# Fitting a minibinder to ribosomal protein bL21

How can a small helical protein cover a surface where hydrophobic side chains lie among charges and exposed backbone groups? Burying the former is favorable, but polar groups need new partners once they lose water. That is the problem at this site on large ribosomal subunit protein bL21 from Chloroflexota.

Target sequence: MEYAIIQTGGKQYRVQPGDLITVEKLEGDEGSTVELDQVLLIAKDSNVSIGQPMVQGAKVVAEVAQQGRADKVIVFKYKPKTRYHVKNGHRQSVTKLSIKQIVAEGESPQAPKRRKRATNGA

Starting binder, 68 residues: PPEPRSLRFGAAVTEEELRELERLVRSNPDYPEYYRQLQQFLRALEEGINVEVVRFILREMLEELRQQ

A model of the two together, with the target as the first chain:
């Protein structure tokens, strides 16, 4: 079992290889690789690396799955003094990341391991 | 299904919940690595290292094992 806790955009996320997460906007075209180097913790099998506050030399390799905006957030606020009602749509720029690999300190990023099929054509 | 949200640090695990977690980890053959992880997390709490992150993880482990 393998997961990490990362920090990006001032927020923290628990991630595993294969996860899809939505974070504050990061630069990168869809399909490009992003390395998230603010790692708070890595758990791998029976061992953990706990940052103080960050795990040195660690990173999470992700692929940009989508660049977009979050769904609108409707804020309804009742102000008794003025009987004022406010409805706002607000969409923040976000990036969907497909988590590919967790890299501990001193390790090189690995190419994704795939079972080779002799018939993998084209 | 809803997308995963960012973490919320603040759902502390109680002493009773830690004891339950330890029992569940010991009795769950599908997650043998959790026992060693749990000991490392408990040491981090004792030493005051990254306590909010560790407490979140312990909460997640407890909820996961309760579903088993």
């Amino acid at each position: 079992m393998e997961y990490a806790i990362i920090q990006t955009g001032g927020k923290q996320y628990r991630v595993q290889p294969g996860d899809l997460i939505t974070v504050e906007k990061l630069e990168g075209d869809e399909g490009s690789t992003v390395e998230l180097d603010q790692v708070l913790l890595i758990a791998k099998d029976s061992n953990v690396s706990i940052g103080q506050p960050m795990v040195q030399g660690a990173k999470v390799v992700a692929e940009v799955a989508q660049q977009g905006r979050a769904d609108k957030v409707i804020v309804f606020k009742y102000k008794p003094k003025t009987r004022y009602h406010v409805k706002n749509g607000h969409r923040q720029s976000v990036t969907k990341l497909s988590i590919k690999q967790i890299v501990a300190e001193g390790e090189s990023p690995q190419a994704p391991k795939r079972r080779k099929r002799a018939t993998n054509g084209a | 299904p809803p997308e995963p949200r960012s973490l919320r640090f603040g759902a502390a695990v109680t002493e009773e919940e830690l004891r339950e977690l330890e029992r569940l980890v010991r009795s769950n053959p599908d997650y043998p690595e959790y026992y060693r992880q749990l000991q490392q997390f408990l040491r981090a709490l004792e030493e005051g290292i990254n306590v909010e992150v560790v407490r979140f993880i312990l909460r997640e482990m407890l909820e996961e094992l309760r579903q088993q």

All structures and shifts in binding here are predictions, not measurements. Each design is built on and compared with the best so far, called the incumbent.

## Y34R

What happens when arginine replaces tyrosine 34 in binder helix 2?

Result: Computed binding stays about level, and the incumbent remains. Y34 rests against target M1, while arginine finds no steady partner, suggesting that this contact contributes little.

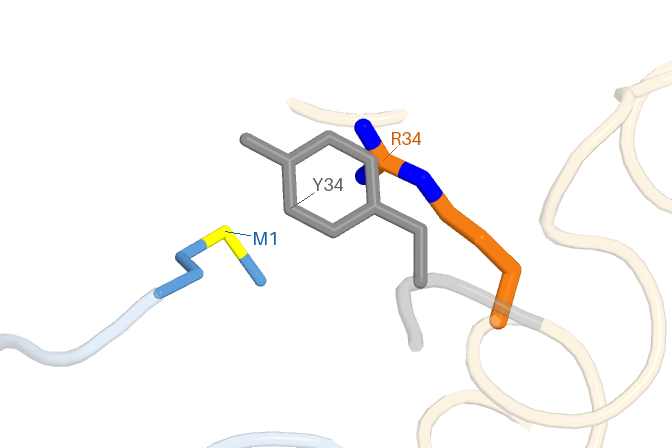
Y34R beside target M1, with the old side chain gray, the new one orange and target residues blue. Here and below, any dashes link polar atoms that lie close in one sampled model; the discussion ignores those that don't recur across predictions.

## E60V

How does valine compare with glutamate 60 in binder helix 3?

Result: The design ranks higher and becomes the incumbent. Glutamate only grazes target R14, whereas valine settles against it, perhaps using the arginine's hydrocarbon stem. Binder Q37 also gains a hydrogen bond to target Y3 and binder F41 reaches target L41, although binder E3 loses its polar links. The benefit may therefore extend beyond the valine.

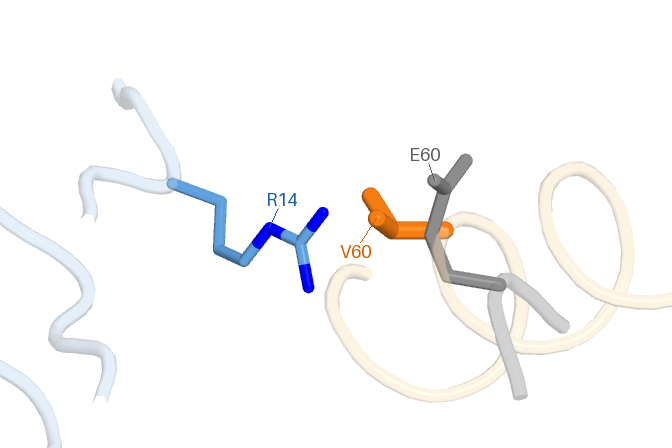
E60V with target R14.

## F56Y

What does a hydroxyl on ring 56 of binder helix 3 do?

Result: Computed binding goes down, so phenylalanine stays. F56 lies against target I5 and Q12, but tyrosine meets target R14 instead. Binder S6 and L7 gain contacts while binder Q37 loses target Y3, an exchange that appears unfavorable overall.

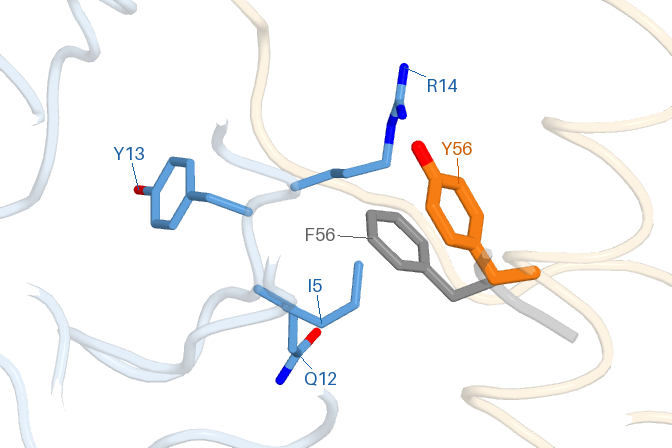
F56Y among target I5, Q12, Y13 and R14.

## Q37E

What if glutamine 37 in binder helix 2 becomes an acid?

Result: The change is expected to hurt and is dropped. Glutamate keeps the hydrogen bond to target Y3 but loses the one to the backbone of target D45. A likely reason is that glutamine's amide can donate a hydrogen bond, which a carboxylate cannot.

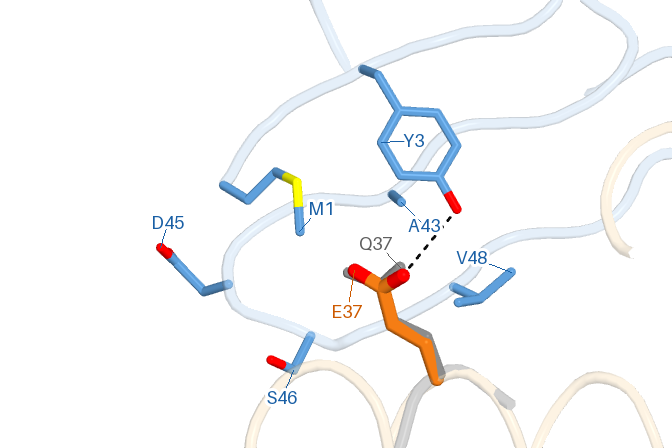
Q37E near target Y3, D45, S46 and V48.

## V53K

How does lysine fare in place of valine 53 in binder helix 3?

Result: This design ranks far lower and is discarded. Valine nestles among target I5, L40 and L41. With lysine, the complex cannot be modelled reliably, so its contacts are unknown. The cost of burying a charge in that hydrophobic patch is a plausible cause.

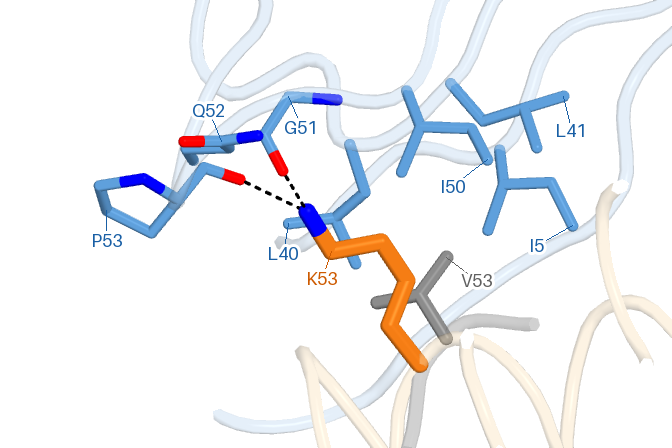
V53K with target I5, L40, L41 and nearby residues.

## L7I+F56Y

What comes of pairing isoleucine 7 in the binder's opening loop with tyrosine 56?

Result: The pair is predicted to boost binding, and both changes are carried forward. L7 has no steady contact in the E60V incumbent, whereas isoleucine fits against target I5, Q12 and Y13, with a backbone-to-backbone hydrogen bond to Q12. Binder residue 56 again trades target I5 and Q12 for R14.

Since F56Y alone ranks lower, L7I makes the difference in this background. Its β-branched side chain may favor the extended shape needed to lie along a strand.

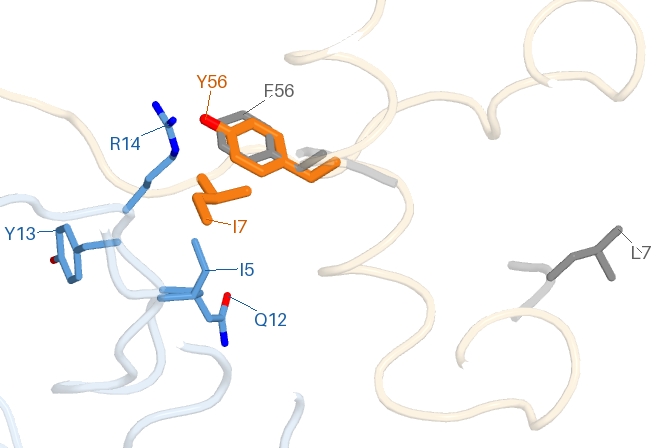
L7I+F56Y with target I5, Q12, Y13 and R14, the old binder superimposed on the new pose.

## I57D

What follows when aspartate replaces isoleucine 57 in binder helix 3?

Result: Computed binding goes down, and isoleucine is retained. I57 touches target Y3 and I5. Aspartate gives up I5 but hydrogen-bonds to Y3 and forms a salt bridge with target R14. These links apparently do not repay the lost hydrophobic contact and the cost of stripping water from a charge.

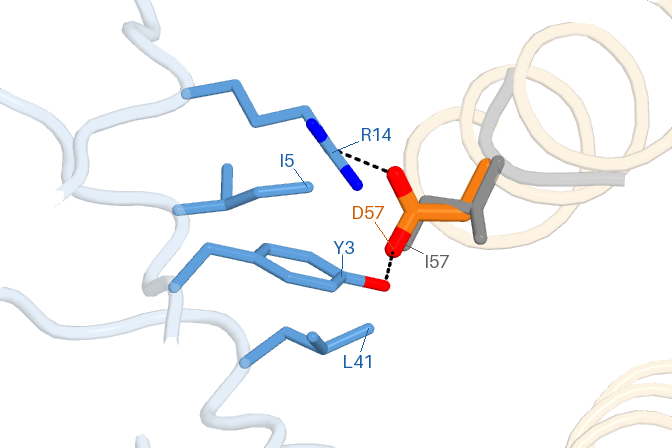
I57D among target Y3, I5, R14 and L41.

## N50W

How does tryptophan compare with asparagine 50, in the loop before binder helix 3?

Result: It ranks far lower, leaving the incumbent in place. Asparagine hydrogen-bonds to the backbone of target L40, G51 and P53. Tryptophan leans on L40 and P53 but loses the L40 bond, while binder V53 loses target L41 and binder V54 loses target I50. The bulky ring probably disturbs the seating of the helix.

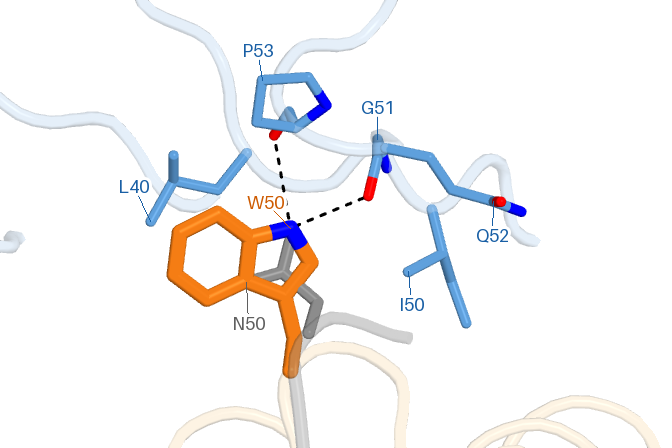
N50W beside target L40 and I50 through P53.

## S6P

What does proline do in place of serine 6 in the binder's opening loop?

Result: Computed binding goes up, giving a new incumbent. Both residues touch target K11 and Y13, so the contacts do not explain the gain. Proline may hold the loop in a shape suited to the target.

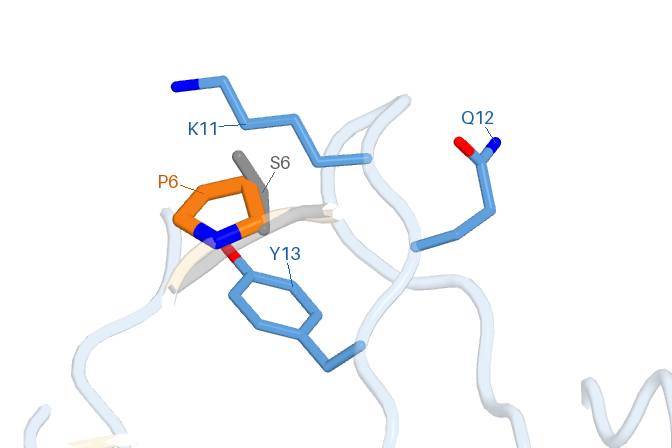
S6P with target K11, Q12 and Y13.

## P1G+E3G

What if binder positions 1 and 3 both become glycine?

Result: The ranking hardly moves, and neither change is kept. Position 1 has no steady partner either way. Binder E3 hydrogen-bonds to target T22 and forms a salt bridge with target K96, while G3 merely brushes target L20. Those polar links seem to add little, possibly because water competes for them.

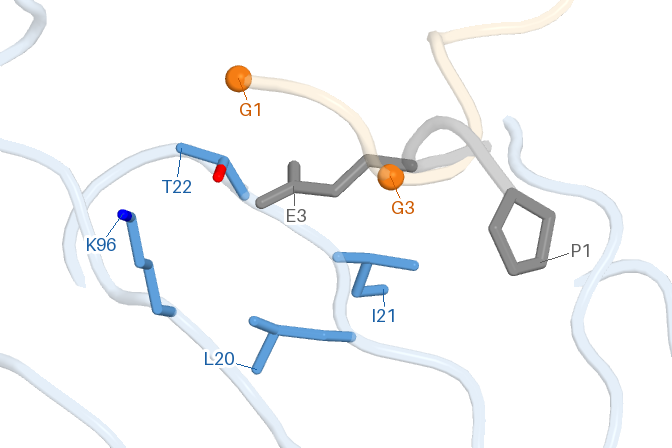
P1G+E3G near target L20, I21, T22 and K96.

## Q37E in a different background

How does glutamate 37 fare now that the binder also carries P6, I7 and Y56?

Result: It is again predicted to diminish binding and is set aside. The hydrogen bond to the target D45 backbone disappears, as does contact with target V48, leaving only S46. Losing that bond in both backgrounds supports the case for a donor here.

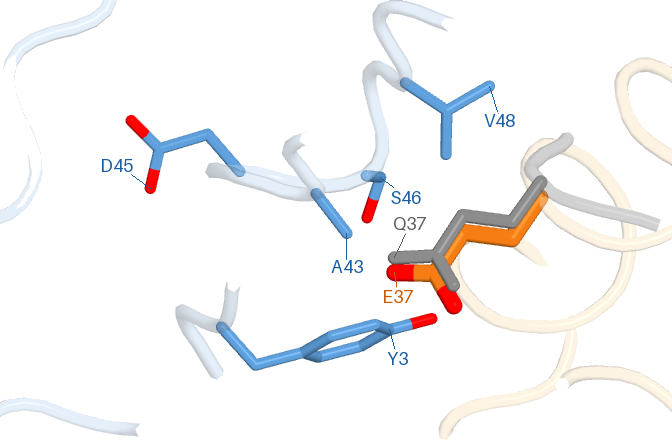
Q37E among target Y3, A43, D45, S46 and V48.

## Y56L

What happens when leucine replaces tyrosine 56 in binder helix 3?

Result: Computed binding goes down sharply, so tyrosine stays. The ring lies against target R14, whereas leucine touches target Q12, and binder E3 and P4 lose contacts too. Leucine may lack the broad, flat surface that both tyrosine and phenylalanine offer here.

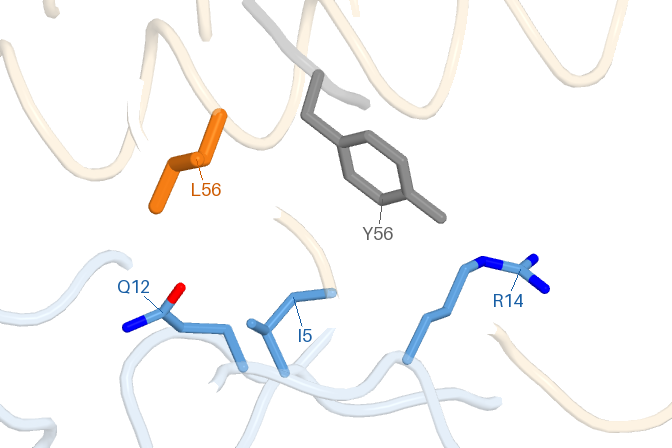
Y56L with target I5, Q12 and R14.

## E33H

How does histidine compare with glutamate 33 in binder helix 2?

Result: The two rank about equally, and the incumbent stands. Glutamate touches target D45 and S46, while histidine hydrogen-bonds to S46 and the D45 backbone. Contacts lost by binder Y34 and I57 may offset these bonds, or the bonds may be worth little.

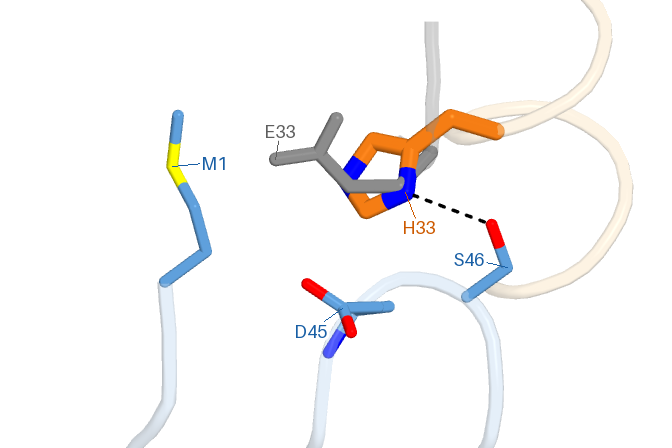
E33H near target M1, D45 and S46.

## V53W

What does tryptophan do at position 53 of binder helix 3?

Result: It is expected to hurt greatly and is not adopted. Like valine, it touches target I5 and L40, but it exchanges L41 for Q12, which binder F9 no longer reaches. Together with V53K, this suggests a site that favors a compact side chain as well as a nonpolar one.

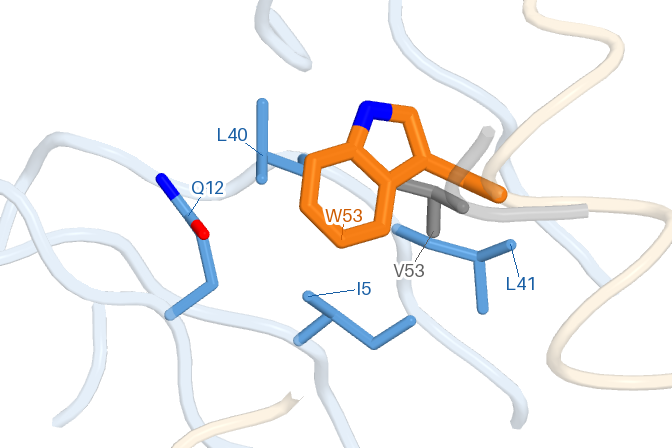
V53W among target I5, Q12, L40 and L41.

## I49R+I57A

What comes of arginine at binder loop position 49 together with alanine at 57 in helix 3?

Result: The design ranks lower, and both isoleucines remain. Arginine preserves the contact with target Q52 and adds a hydrogen bond to the target I50 backbone. Binder I57 covers target Y3, I5 and L41, but alanine scarcely reaches Y3 and L41. That loss is a plausible cause, consistent with I57D, though neither change is tested alone.

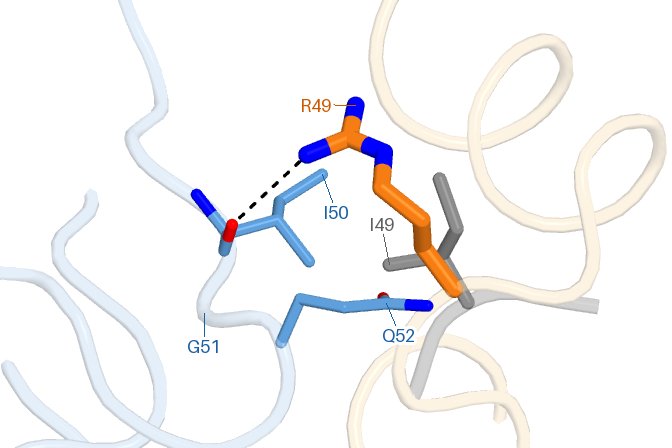
I49R beside target I50, G51 and Q52.

## F41Y

What if phenylalanine 41 in binder helix 2 gains a hydroxyl?

Result: Predicted binding is essentially unchanged, so phenylalanine stays. Both rings rest on target V48 and I50. Tyrosine adds a hydrogen bond to target Y3 and touches target L41, but binder I57 loses L41, so gains and losses may cancel.

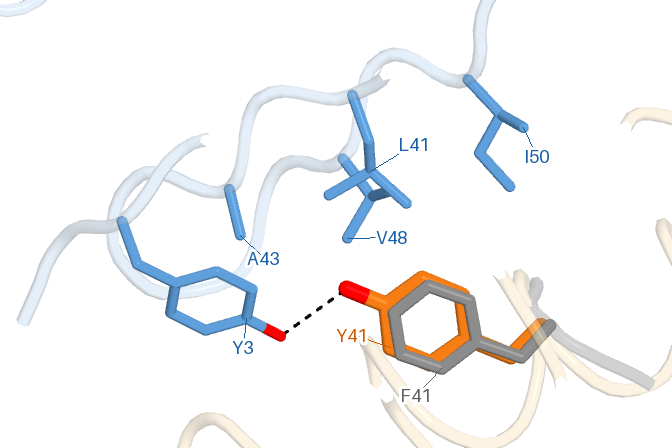
F41Y with target Y3, L41, A43, V48 and I50.

## P6Y

How does tyrosine fare in place of proline 6 in the binder's opening loop?

Result: It ranks far lower, and proline is retained. Either residue touches target K11 and Y13, but with tyrosine, binder E3 loses target L20 and binder P4 loses target D19 and I21. As with S6P, loop shape may matter more than the direct contacts.

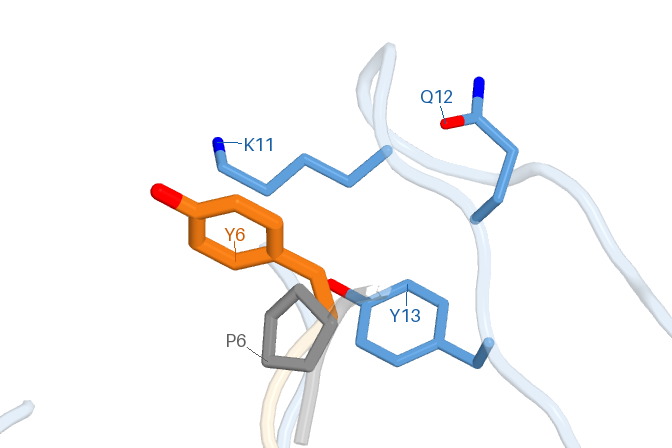
P6Y with target K11, Q12 and Y13.

## P4A

What happens when proline 4 in the same binder loop becomes alanine?

Result: Computed binding holds about steady, and the incumbent is unchanged. Proline sits against target D19 and I21. Alanine instead makes a backbone-to-backbone hydrogen bond with target L20, apparently an even trade.

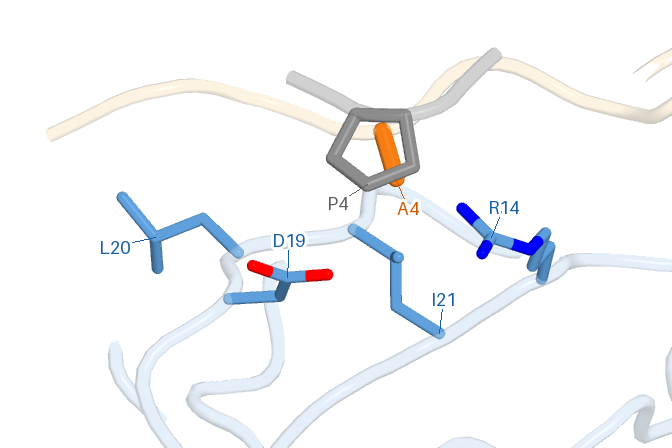
P4A near target R14, D19, L20 and I21.

## S6P+L7I+F56Y+E60V

The best design overall carries these four changes. It ranks far higher than the start, and its interface is predicted with confidence.

Final sequence: PPEPRPIRFGAAVTEEELRELERLVRSNPDYPEYYRQLQQFLRALEEGINVEVVRYILRVMLEELRQQ

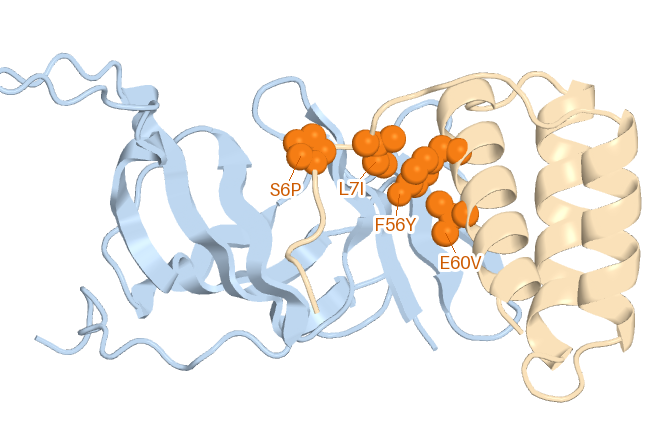
The final complex, with the target pale blue, the binder pale orange and the side chains of S6P+L7I+F56Y+E60V as orange spheres.

## What does this target want from a binder?

The predictions favor close-fitting hydrophobic side chains over target Y3, I5, L40 and L41: a compact valine at binder position 53 and isoleucine at 57. Nearby, they favor an aromatic ring at binder 56, with tyrosine accepted alongside I7, and valine over glutamate at binder 60.

Along target K11 to Y13, the preferred binder residues are P6 and I7, which probably shape the loop. The amides of binder Q37 and N50 supply hydrogen bonds to the target backbone. Binder positions 1, 3, 4, 33, 34 and 41 tolerate the changes tried.

In the binder, the predictions argue against lysine at 53, acids at 37 or 57, large rings at 6, 50 or 53, and leucine at 56. An added hydrogen bond or salt bridge is no guarantee of better computed binding, especially where it costs hydrophobic contact.